# Tuning a two-helix minibinder against a COX assembly mitochondrial protein

The target is COX assembly mitochondrial protein from the psyllid *Cacopsylla melanoneura*, possibly one domain of it. The binder is a 78-residue minibinder. Each round applies one or more changes to the best design so far, called the reference. Structures and outcomes alike come from computer modelling, not from measurement.

Target sequence: MPEDRPDTPDRPSRNLGPHGLGDPDDRFLRKIEKDVLVEKMMRDIARTEKCVELTEELEKCGREHGWKGVFNCRDQNNKMKECMGYWYKNDTFRQEVTELYLKERSNYRKTGLTKQMKQELEKQGYEVNIR

Starting binder sequence: MEETKEELIEKLIELLEDFFSKPFKKLKLYLEFGYKYGPESNYSLSTLIEYAADDAKFIFMFYMDEFADILLKIEEKQ

Backbone model:
């Protein structure tokens, strides 16, 4: 019932879910999740799936030139900024990543297993996320 | 309009302060999340530091041209 105070931004929900980690079906995003964690996931996905070649070229340039990359890698940096900026401003992409974040959060709340723990179990041959 | 070397160095210092403030703010947010929202942030300290370091690299992309421009102008005063 509505007798409990609503959760405030940046505070955990009370005692929900099978492991006390929060309600797996809750779709509310705390401010830090929306402003920091979803955007971190967007950057990771954009680098590895959308701007792959530009990321590789910028990283190669930076390794080759060290701090002088400030001068020598400007073209690569600008191309990378344009690609990342496009995906950062893309509302469809943001919504897709938000759904992925919520799915991973839901799975964590259901299983008690972080992404890192699932990856480690899979390296050892265990099936972790069977559906 | 024409800036002295001392004025350019002062601008460089301000740019450095502005740049570093952004990754530091992000690090504080990651640590706050881990402390206050443990279940969803069951991230190791090393993971949170890695995220902060990655954010600093990403943030720097937006400062690179301005750093380069200031440094080139300072070199022209030599």
């Amino acid at each position: 019932m509505p007798e409990d105070r609503p959760d405030t931004p940046d505070r955990p929900s009370r005692n929900l879910g099978p492991h006390g980690l929060g309600d797996p079906d809750d779709r509310f995003l705390r401010k830090i999740e929306k402003d920091v964690l979803v955007e971190k996931m967007m950057r990771d996905i954009a680098r590895t799936e959308k701007c792959v070649e530009l990321t590789e070229e910028l990283e190669k340039c930076g390794r080759e030139h060290g701090w002088k990359g400030v001068f020598n890698c400007r073209d690569q940096n600008n191309k990378m900024k344009e690609c990342m900026g496009y995906w950062y401003k893309n509302d469809t992409f943001r919504q897709e990543v938000t759904e992925l974040y919520l799915k991973e959060r839901s799975n964590y709340r259901k299983t008690g297993l972080t992404k890192q723990m699932k990856q480690e179990l899979e390296k050892q041959g265990y099936e972790v996320n069977i559906r | 309009m024409e800036e002295t070397k001392e004025e350019l160095i002062e601008k460089l210092i301000e740019l450095l302060e502005d740049f570093f403030s952004k990754p530091f703010k992000k690090l504080k947010l990651y640590l706050e999340f881990g402390y206050k929202y443990g279940p969803e942030s069951n991230y190791s300290l090393s993971t949170l530091i890695e995220y902060a370091a990655d954010d600093a690299k990403f943030i720097f992309m937006f400062y690179m041209d301005e750093f380069a421009d200031i440094l080139l102008k300072i070199e022209e005063k030599q």

## The site

Two binder helices and the loop between them lie against the target. In helix 1, the binder's Leu29, Tyr30 and Phe33 meet the target's Val36 and Leu37. In the loop, Pro39 and Asn42 reach the target's Tyr108, while Glu40 forms salt bridges with Arg30 and Arg109. Helix 2 mixes two kinds of contact. Its acids, Asp54, Asp55, Asp65 and Asp69, face target lysines and arginines, while Phe60, Met64, Ala68, Leu71 and Leu72 cover a patch around the target's Val70 and Phe71.

## Round 1: Glu17Lys, Tyr51His, Phe62Met

With Glu17Lys, Tyr51His and Phe62Met together, the binder is predicted to bind the target about as well as the reference, which stays in place. Residue 17, in helix 1, touches nothing steadily before or after. In helix 2, His51 still rests against the target's Lys40, and Met62 against Lys81, as the aromatic residues did. Elsewhere, Leu29 loses Val36 and Asp54 loses its salt bridge with Arg47. The preserved contacts at 51 and 62 may explain the small effect.

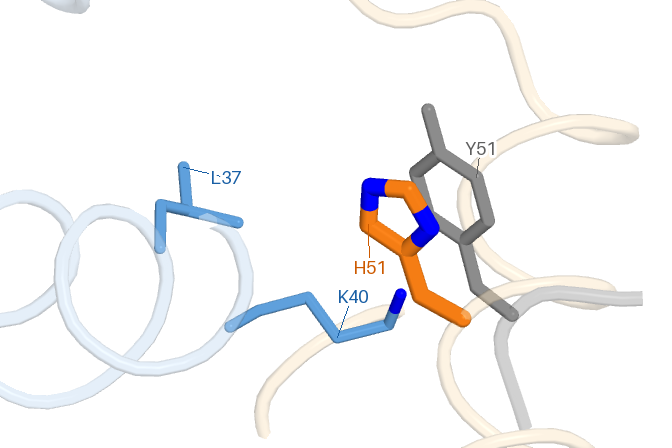
Tyr51His beside the target's Leu37 and Lys40, with the old side chain in gray, the new one in orange and target residues in blue. Throughout, dashed lines are the polar contacts of just the one model drawn; the text goes by what most predictions agree on, which may be fewer bonds.

## Round 2: Glu40Val, Phe58Pro

The Glu40Val, Phe58Pro form is predicted to grip the target far less tightly, so the reference is kept. Loop residue Glu40 had salt bridges with the target's Arg30 and Arg109; uncharged Val40 only grazes Gly20, Leu21, Arg30 and Tyr108. In helix 2, Pro58 keeps Arg43 but loses Met84. Proline also fits poorly inside a helix, so either change could contribute.

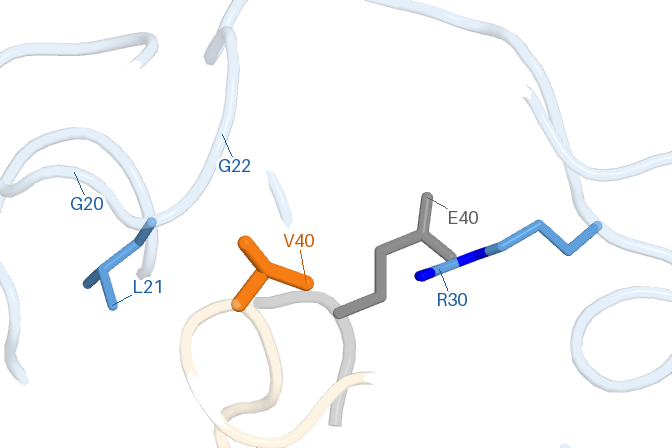
Glu40Val near the target's Gly20, Leu21, Gly22 and Arg30, with the old binder laid onto the new pose.

## Round 3: Phe33Tyr, Lys57Ala, Met64Ser

This variant carries Phe33Tyr, Lys57Ala and Met64Ser. Toward the target, it is predicted to be the weaker binder, and the reference does not change. In helix 1, Tyr33 keeps the target's Ile32 but loses Glu33 and Leu37. Residue 57 has no steady contact either way. In helix 2, Met64 covered Val70, Cys73 and Asn77; Ser64 offers only a hydrogen bond to Asn77. A small polar side chain probably replaces little of methionine's greasy contact, though the changes are not separated.

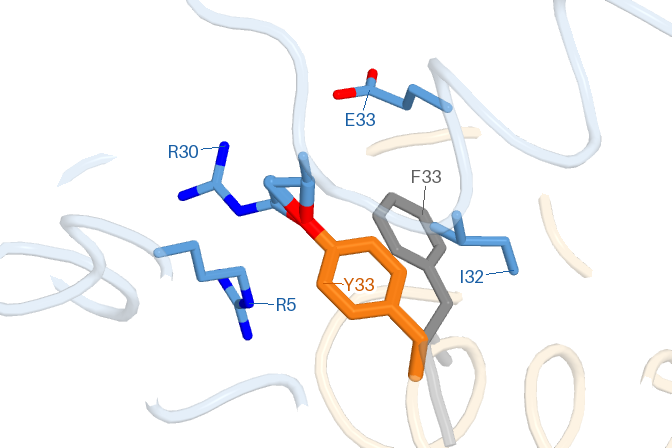
Phe33Tyr near the target's Arg5, Arg30, Ile32 and Glu33, with the old binder laid onto the new pose.

## Round 4: Asn42Val, Phe60His, Met64Leu

For Asn42Val, Phe60His and Met64Leu combined, predicted affinity decreases relative to the reference, which remains. Loop residue Val42 loses the target's Tyr108 and Thr114. In helix 2, His60 loses Val70, while Leu64 holds Val70 and Asn77 and trades Cys73 for Arg74. Asp54 gains a salt bridge with Arg43, but three helix 1 residues, Leu29, Phe33 and Tyr37, each lose a contact. Histidine's greater polarity may suit Val70 poorly, but the cause remains shared.

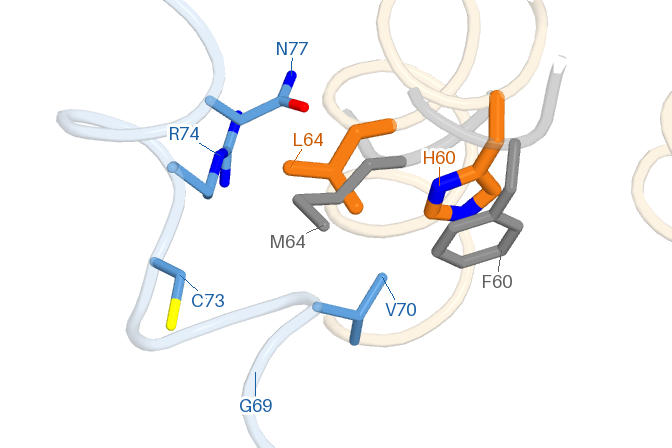
Met64Leu and Phe60His near the target's Gly69, Val70, Cys73, Arg74 and Asn77.

## Round 5: Tyr37Asp, Glu40Tyr, Met61Gly

With Tyr37Asp, Glu40Tyr and Met61Gly, the binder is predicted to hold the target much more loosely; the reference stands. At the end of helix 1, Asp37 exchanges tyrosine's contact with the target's Arg30 for a salt bridge. Tyr40, in the loop, has no steady contact, so Glu40's salt bridges are gone. In helix 2, Gly61 keeps its backbone hydrogen bond to Asn77 but loses Met80 and Lys81. Glycine has no side chain to fill that space, which may be part of the loss.

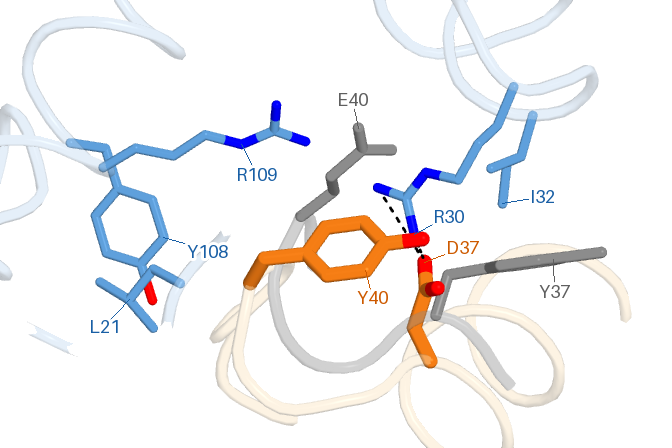
Glu40Tyr and Tyr37Asp near the target's Leu21, Arg30, Ile32, Tyr108 and Arg109, with the old binder laid onto the new pose.

## Round 6: Lys26Asn, Met61Tyr, Leu72Gln

The Lys26Asn, Met61Tyr, Leu72Gln form is modelled as gripping the target less tightly, and the reference carries on. In helix 1, Lys26 sat near the target's Arg43, positive beside positive; Asn26 removes that clash of charge but makes only slight contact. In helix 2, Tyr61 keeps Met80 and the backbone hydrogen bond to Asn77, adds Leu58 and loses Lys81. Gln72 meets Phe71 only lightly, perhaps because it is more polar than leucine. Which change costs most is unclear.

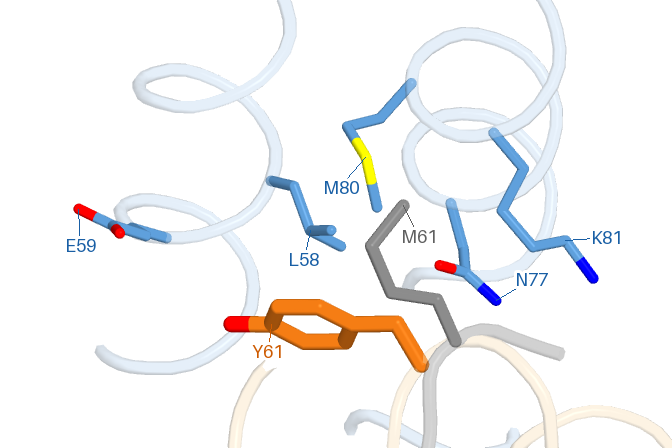
Met61Tyr near the target's Leu58, Glu59, Asn77, Met80 and Lys81.

## Round 7: Asp54Asn, Phe58Ala, Leu71Glu

Built from the reference with Asp54Asn, Phe58Ala and Leu71Glu, this variant is predicted to be much the weaker binder and is set aside. All three residues lie in helix 2. Asp54 had salt bridges with the target's Lys40 and Arg47, Phe58 covered Arg43 and Met84, and Leu71 met Phe71. The model settles on no reliable placement for the variant, so its new contacts cannot be read. Losing a negative charge opposite basic residues is one plausible cost among several.

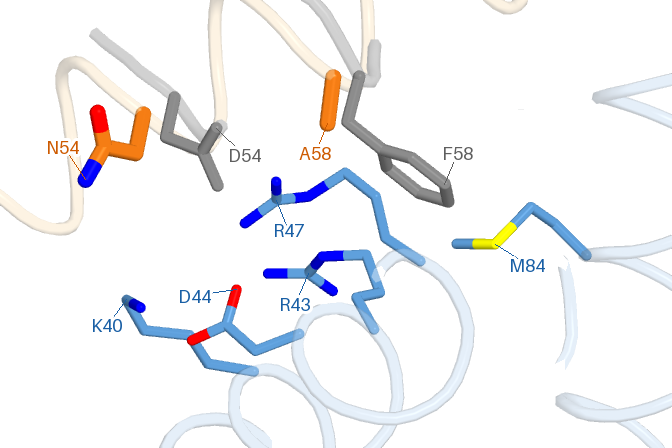
Asp54Asn and Phe58Ala near the target's Lys40, Arg43, Asp44, Arg47 and Met84.

## Round 8: Phe62Ile, Ala68Leu, Leu72Gly

For Phe62Ile, Ala68Leu and Leu72Gly, predicted affinity falls far below that of the reference, which is retained. These helix 2 changes come with a shifted pose. Ile62 makes a backbone hydrogen bond to the target's Lys81 in place of phenylalanine's side-chain contact. Leu68 still meets Val70, Phe71 and Arg74, but Gly72 loses Phe71, as does neighboring Leu71. Reduced greasy cover over Phe71 may contribute.

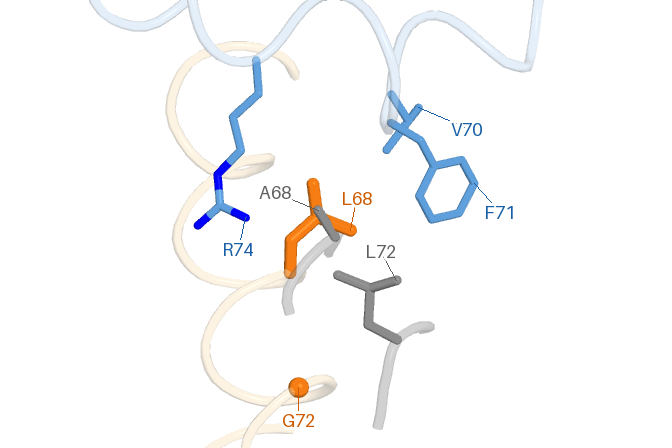
Ala68Leu and Leu72Gly near the target's Val70, Phe71 and Arg74.

## Round 9: Met64Leu, Phe67His

With Met64Leu and Phe67His, the binder is expected to bind the target far more loosely, leaving the reference as it was. Both residues are in helix 2: Met64 covered the target's Val70, Cys73 and Asn77, and Phe67 only skimmed Val70. The variant's placement is too uncertain to compare contacts, so they do not explain the size of the drop.

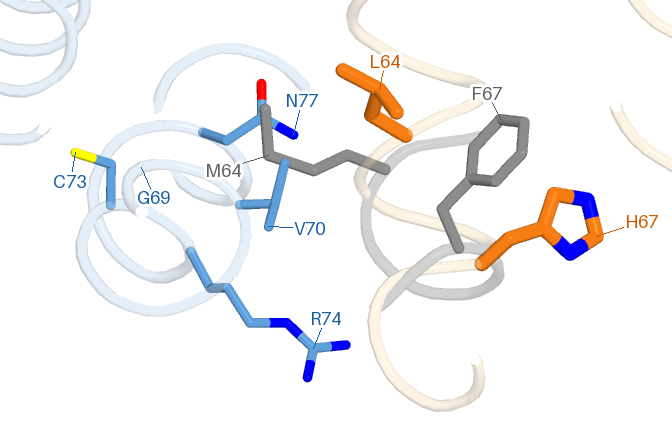
Met64Leu and Phe67His near the target's Gly69, Val70, Cys73, Arg74 and Asn77.

## Round 10: Tyr37Trp, Glu40Phe, Met64Ser

The Tyr37Trp, Glu40Phe, Met64Ser form is predicted to grip the target far less tightly, and it is not carried forward. In the reference, Tyr37 rests against the target's Arg30, Glu40 forms salt bridges with Arg30 and Arg109, and Met64 covers Val70, Cys73 and Asn77. The new placement is again unreliable. Phe40 cannot supply glutamate's charge, a likely but unisolated cost.

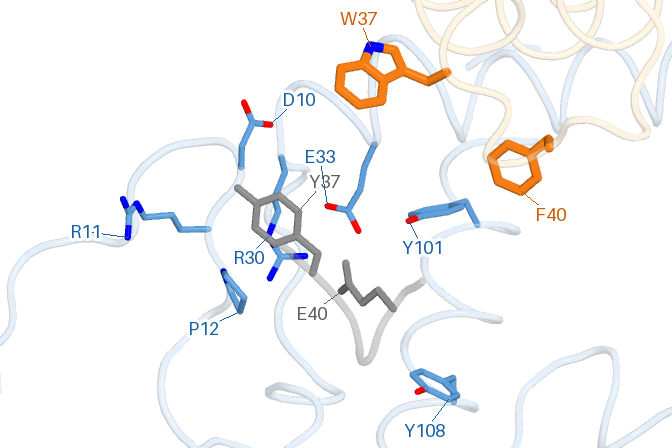
Glu40Phe and Tyr37Trp near the target's Asp10, Arg11, Pro12, Arg30, Glu33, Tyr101 and Tyr108, with the variant laid onto the earlier design's pose.

## Round 11: Phe33Tyr, Pro39Lys, Leu72Glu

This variant adds Phe33Tyr, Pro39Lys and Leu72Glu to the reference. Toward the target, it is predicted to be the stronger binder, and it becomes the new reference. In helix 1, Tyr33 keeps the target's Ile32, Glu33 and Leu37. Loop residue Lys39 keeps the backbone hydrogen bond to Tyr108, and Glu72, in helix 2, still meets Phe71. Tyr30 gains a hydrogen bond to Arg43 and Ser44 one to Gln116, while Asp54 loses its salt bridge with Arg47. The added polar contacts may help; no single change can claim the gain.

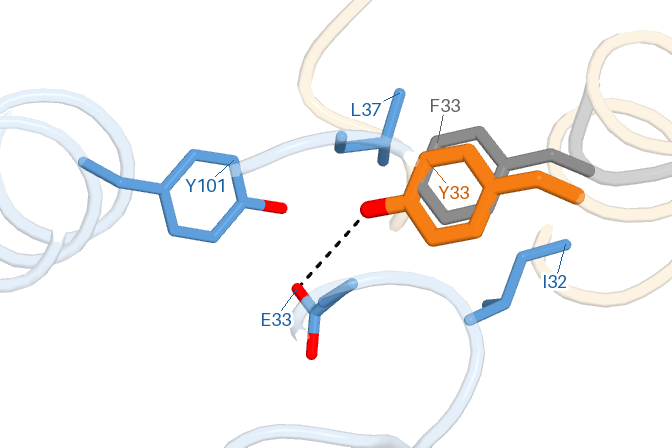
Phe33Tyr near the target's Ile32, Glu33, Leu37 and Tyr101.

## Round 12: Lys26Gln, Phe58Tyr

For Lys26Gln with Phe58Tyr, predicted affinity increases relative to the reference, and this design takes its place. In helix 1, Gln26 lightly touches the target's Val36 and Arg43, without lysine's like charge beside Arg43. In helix 2, Tyr58 keeps both Arg43 and Met84. Less charge repulsion is a reasonable explanation, though Tyr58 may share in the gain.

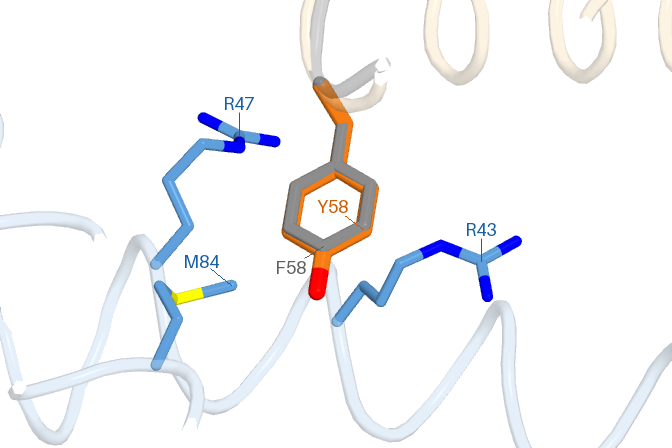
Phe58Tyr near the target's Arg43, Arg47 and Met84.

## Round 13: Ser41Thr, Asp55Glu, Glu72Gln

With Ser41Thr, Asp55Glu and Glu72Gln, the binder is predicted to bind the target more loosely, so the reference holds. Loop residue Thr41 keeps its backbone hydrogen bond to the target's Tyr108. In helix 2, Glu55 keeps the salt bridge with Arg43 and adds contact with Lys40, while Gln72 loses a slight touch on Arg74. Other contacts fade: Leu29 with Val36, Tyr30's hydrogen bond to Arg43, and Asp54 against Lys40. Those losses may outweigh what Glu55 adds.

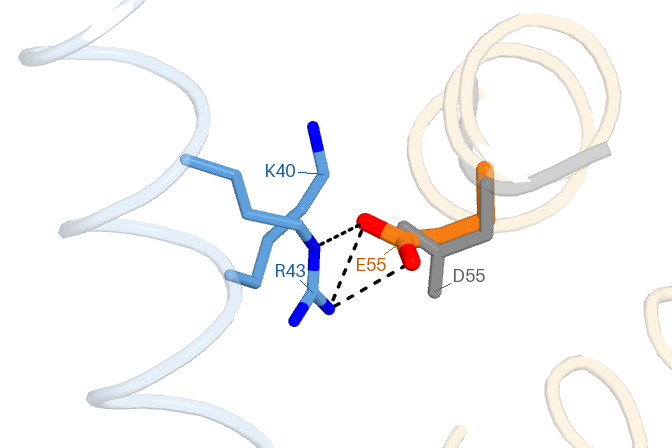
Asp55Glu near the target's Lys40 and Arg43.

## Round 14: Asn42Ile, Tyr51His

The Asn42Ile, Tyr51His form is predicted to grip the target about as tightly as the reference, which is left unchanged. In the loop, Ile42 keeps the target's Tyr108 and adds Tyr101 and Arg105. His51, in helix 2, keeps Lys40. Against this, Leu29 loses Val36, Ser41 its backbone hydrogen bond to Tyr108, and Tyr43 its contact with Tyr101. Gains and losses may roughly cancel.

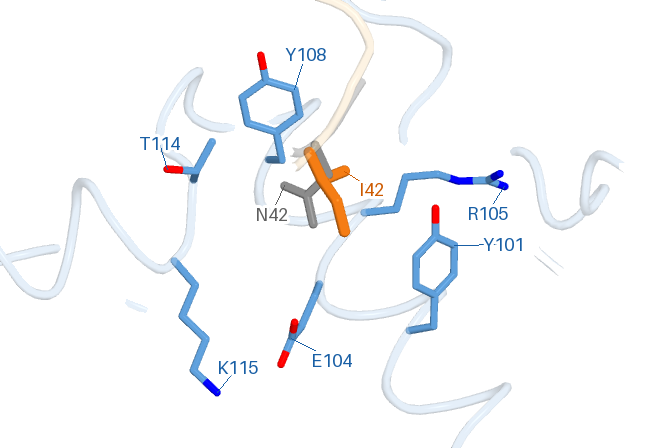
Asn42Ile near the target's Tyr101, Glu104, Arg105, Tyr108, Thr114 and Lys115.

## Round 15: Ser41Leu, Phe60His

Built from the reference with Ser41Leu and Phe60His, this variant is predicted to be by far the weaker binder, and it is dropped. Loop residue Leu41 loses the backbone hydrogen bond to the target's Tyr108 and gains nothing steady. In helix 2, His60 only skims Val70, and Asp54 loses its contact with Lys40. Histidine's polarity again looks like a poor match for Val70, but Leu41 may matter as much.

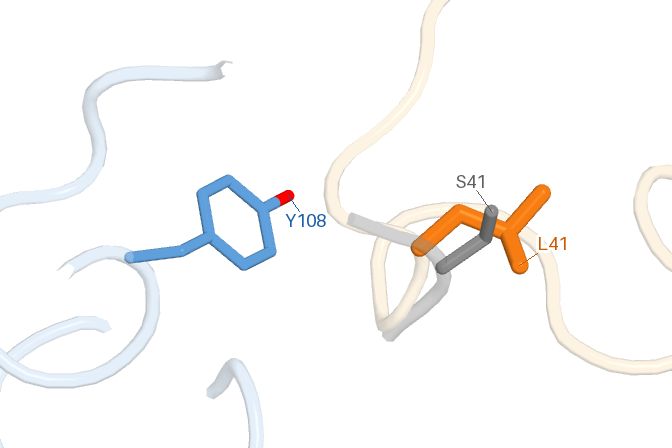
Ser41Leu near the target's Tyr108.

## Round 16: Lys57Gly, Phe62Met

For Lys57Gly with Phe62Met, predicted affinity roughly matches that of the reference, which is not replaced. Both residues are in helix 2. Residue 57 has no steady contact before or after, and Met62 still rests against the target's Lys81. Asp65 gains a hydrogen bond to Asn78 but keeps less contact with Arg74. Methionine is also greasy, which may be why it substitutes well here.

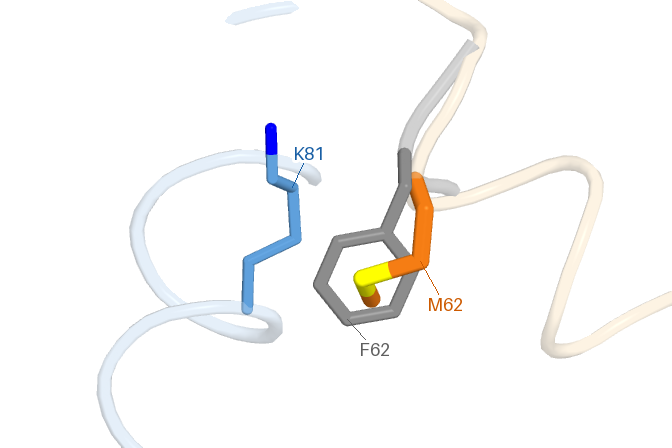
Phe62Met near the target's Lys81.

## Round 17: Asp18Ser, Lys57Gly, Phe62Met

With Asp18Ser, Lys57Gly and Phe62Met, the binder is predicted to bind the target about as well as the reference, so nothing is carried forward. Residue 18, in helix 1, and residue 57, in helix 2, both lack steady contacts. Met62 again keeps the target's Lys81, Met64 gains Cys73, and Asp65 gains a hydrogen bond to Asn78. The small effect fits changes that leave the main contacts standing.

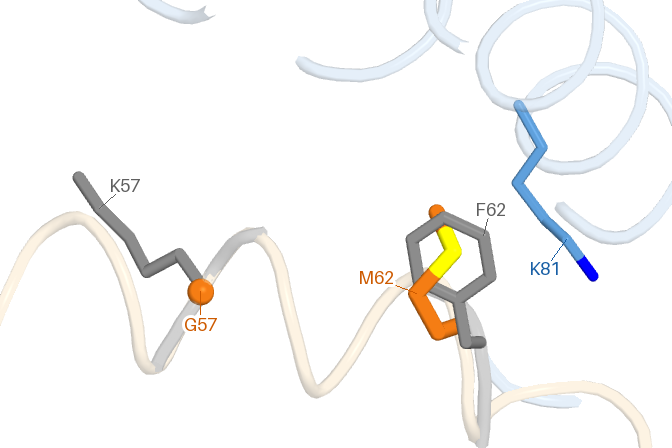
Phe62Met and Lys57Gly near the target's Lys81.

## The final design

The best design is the one from round 12. It carries Lys26Gln, Phe33Tyr, Pro39Lys, Phe58Tyr and Leu72Glu, and is predicted to bind far more tightly than the starting design.

Final binder sequence: MEETKEELIEKLIELLEDFFSKPFKQLKLYLEYGYKYGKESNYSLSTLIEYAADDAKYIFMFYMDEFADILEKIEEKQ

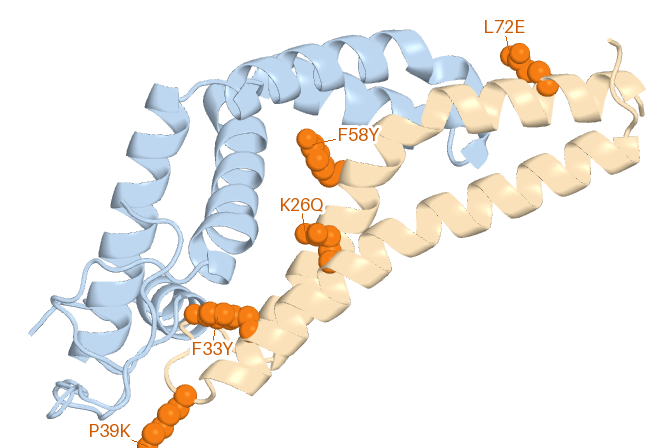
The whole final complex, with the target in pale blue, the binder in pale orange and the side chains that differ from the start as orange spheres.

## What this target wants from a binder

The predictions favor greasy side chains in helix 2 over the target's Val70 and Phe71. Keep phenylalanine at 60 and methionine at 64: histidine at 60, and serine or leucine at 64, appear only in weaker variants, though always with other changes. Leucine at 71 also looks worth keeping. Position 72 is less simple, since glutamate there is part of a predicted gain, while glutamine and glycine appear only in losses.

Around the target's basic residues, the predictions favor acids. Keep glutamate at 40, facing Arg30, and aspartate at 54, facing Lys40; every uncharged replacement tried at either position accompanies a large predicted loss. Aspartate at 55 pairs with Arg43, and the one test of glutamate there is inconclusive. Avoid lysine at 26, close to Arg43; glutamine looks better, although the evidence comes from a paired change.

An aromatic residue suits position 58, where tyrosine keeps both contacts and proline and alanine accompany large losses. Tyrosine at 33 is workable, but its result depends on its companions. Methionine at 61 looks safer than glycine or tyrosine. In the loop, leucine at 41 is best avoided. Histidine at 51 and methionine at 62 appear well tolerated, and positions 17, 18 and 57, which lack steady contacts, leave the most freedom.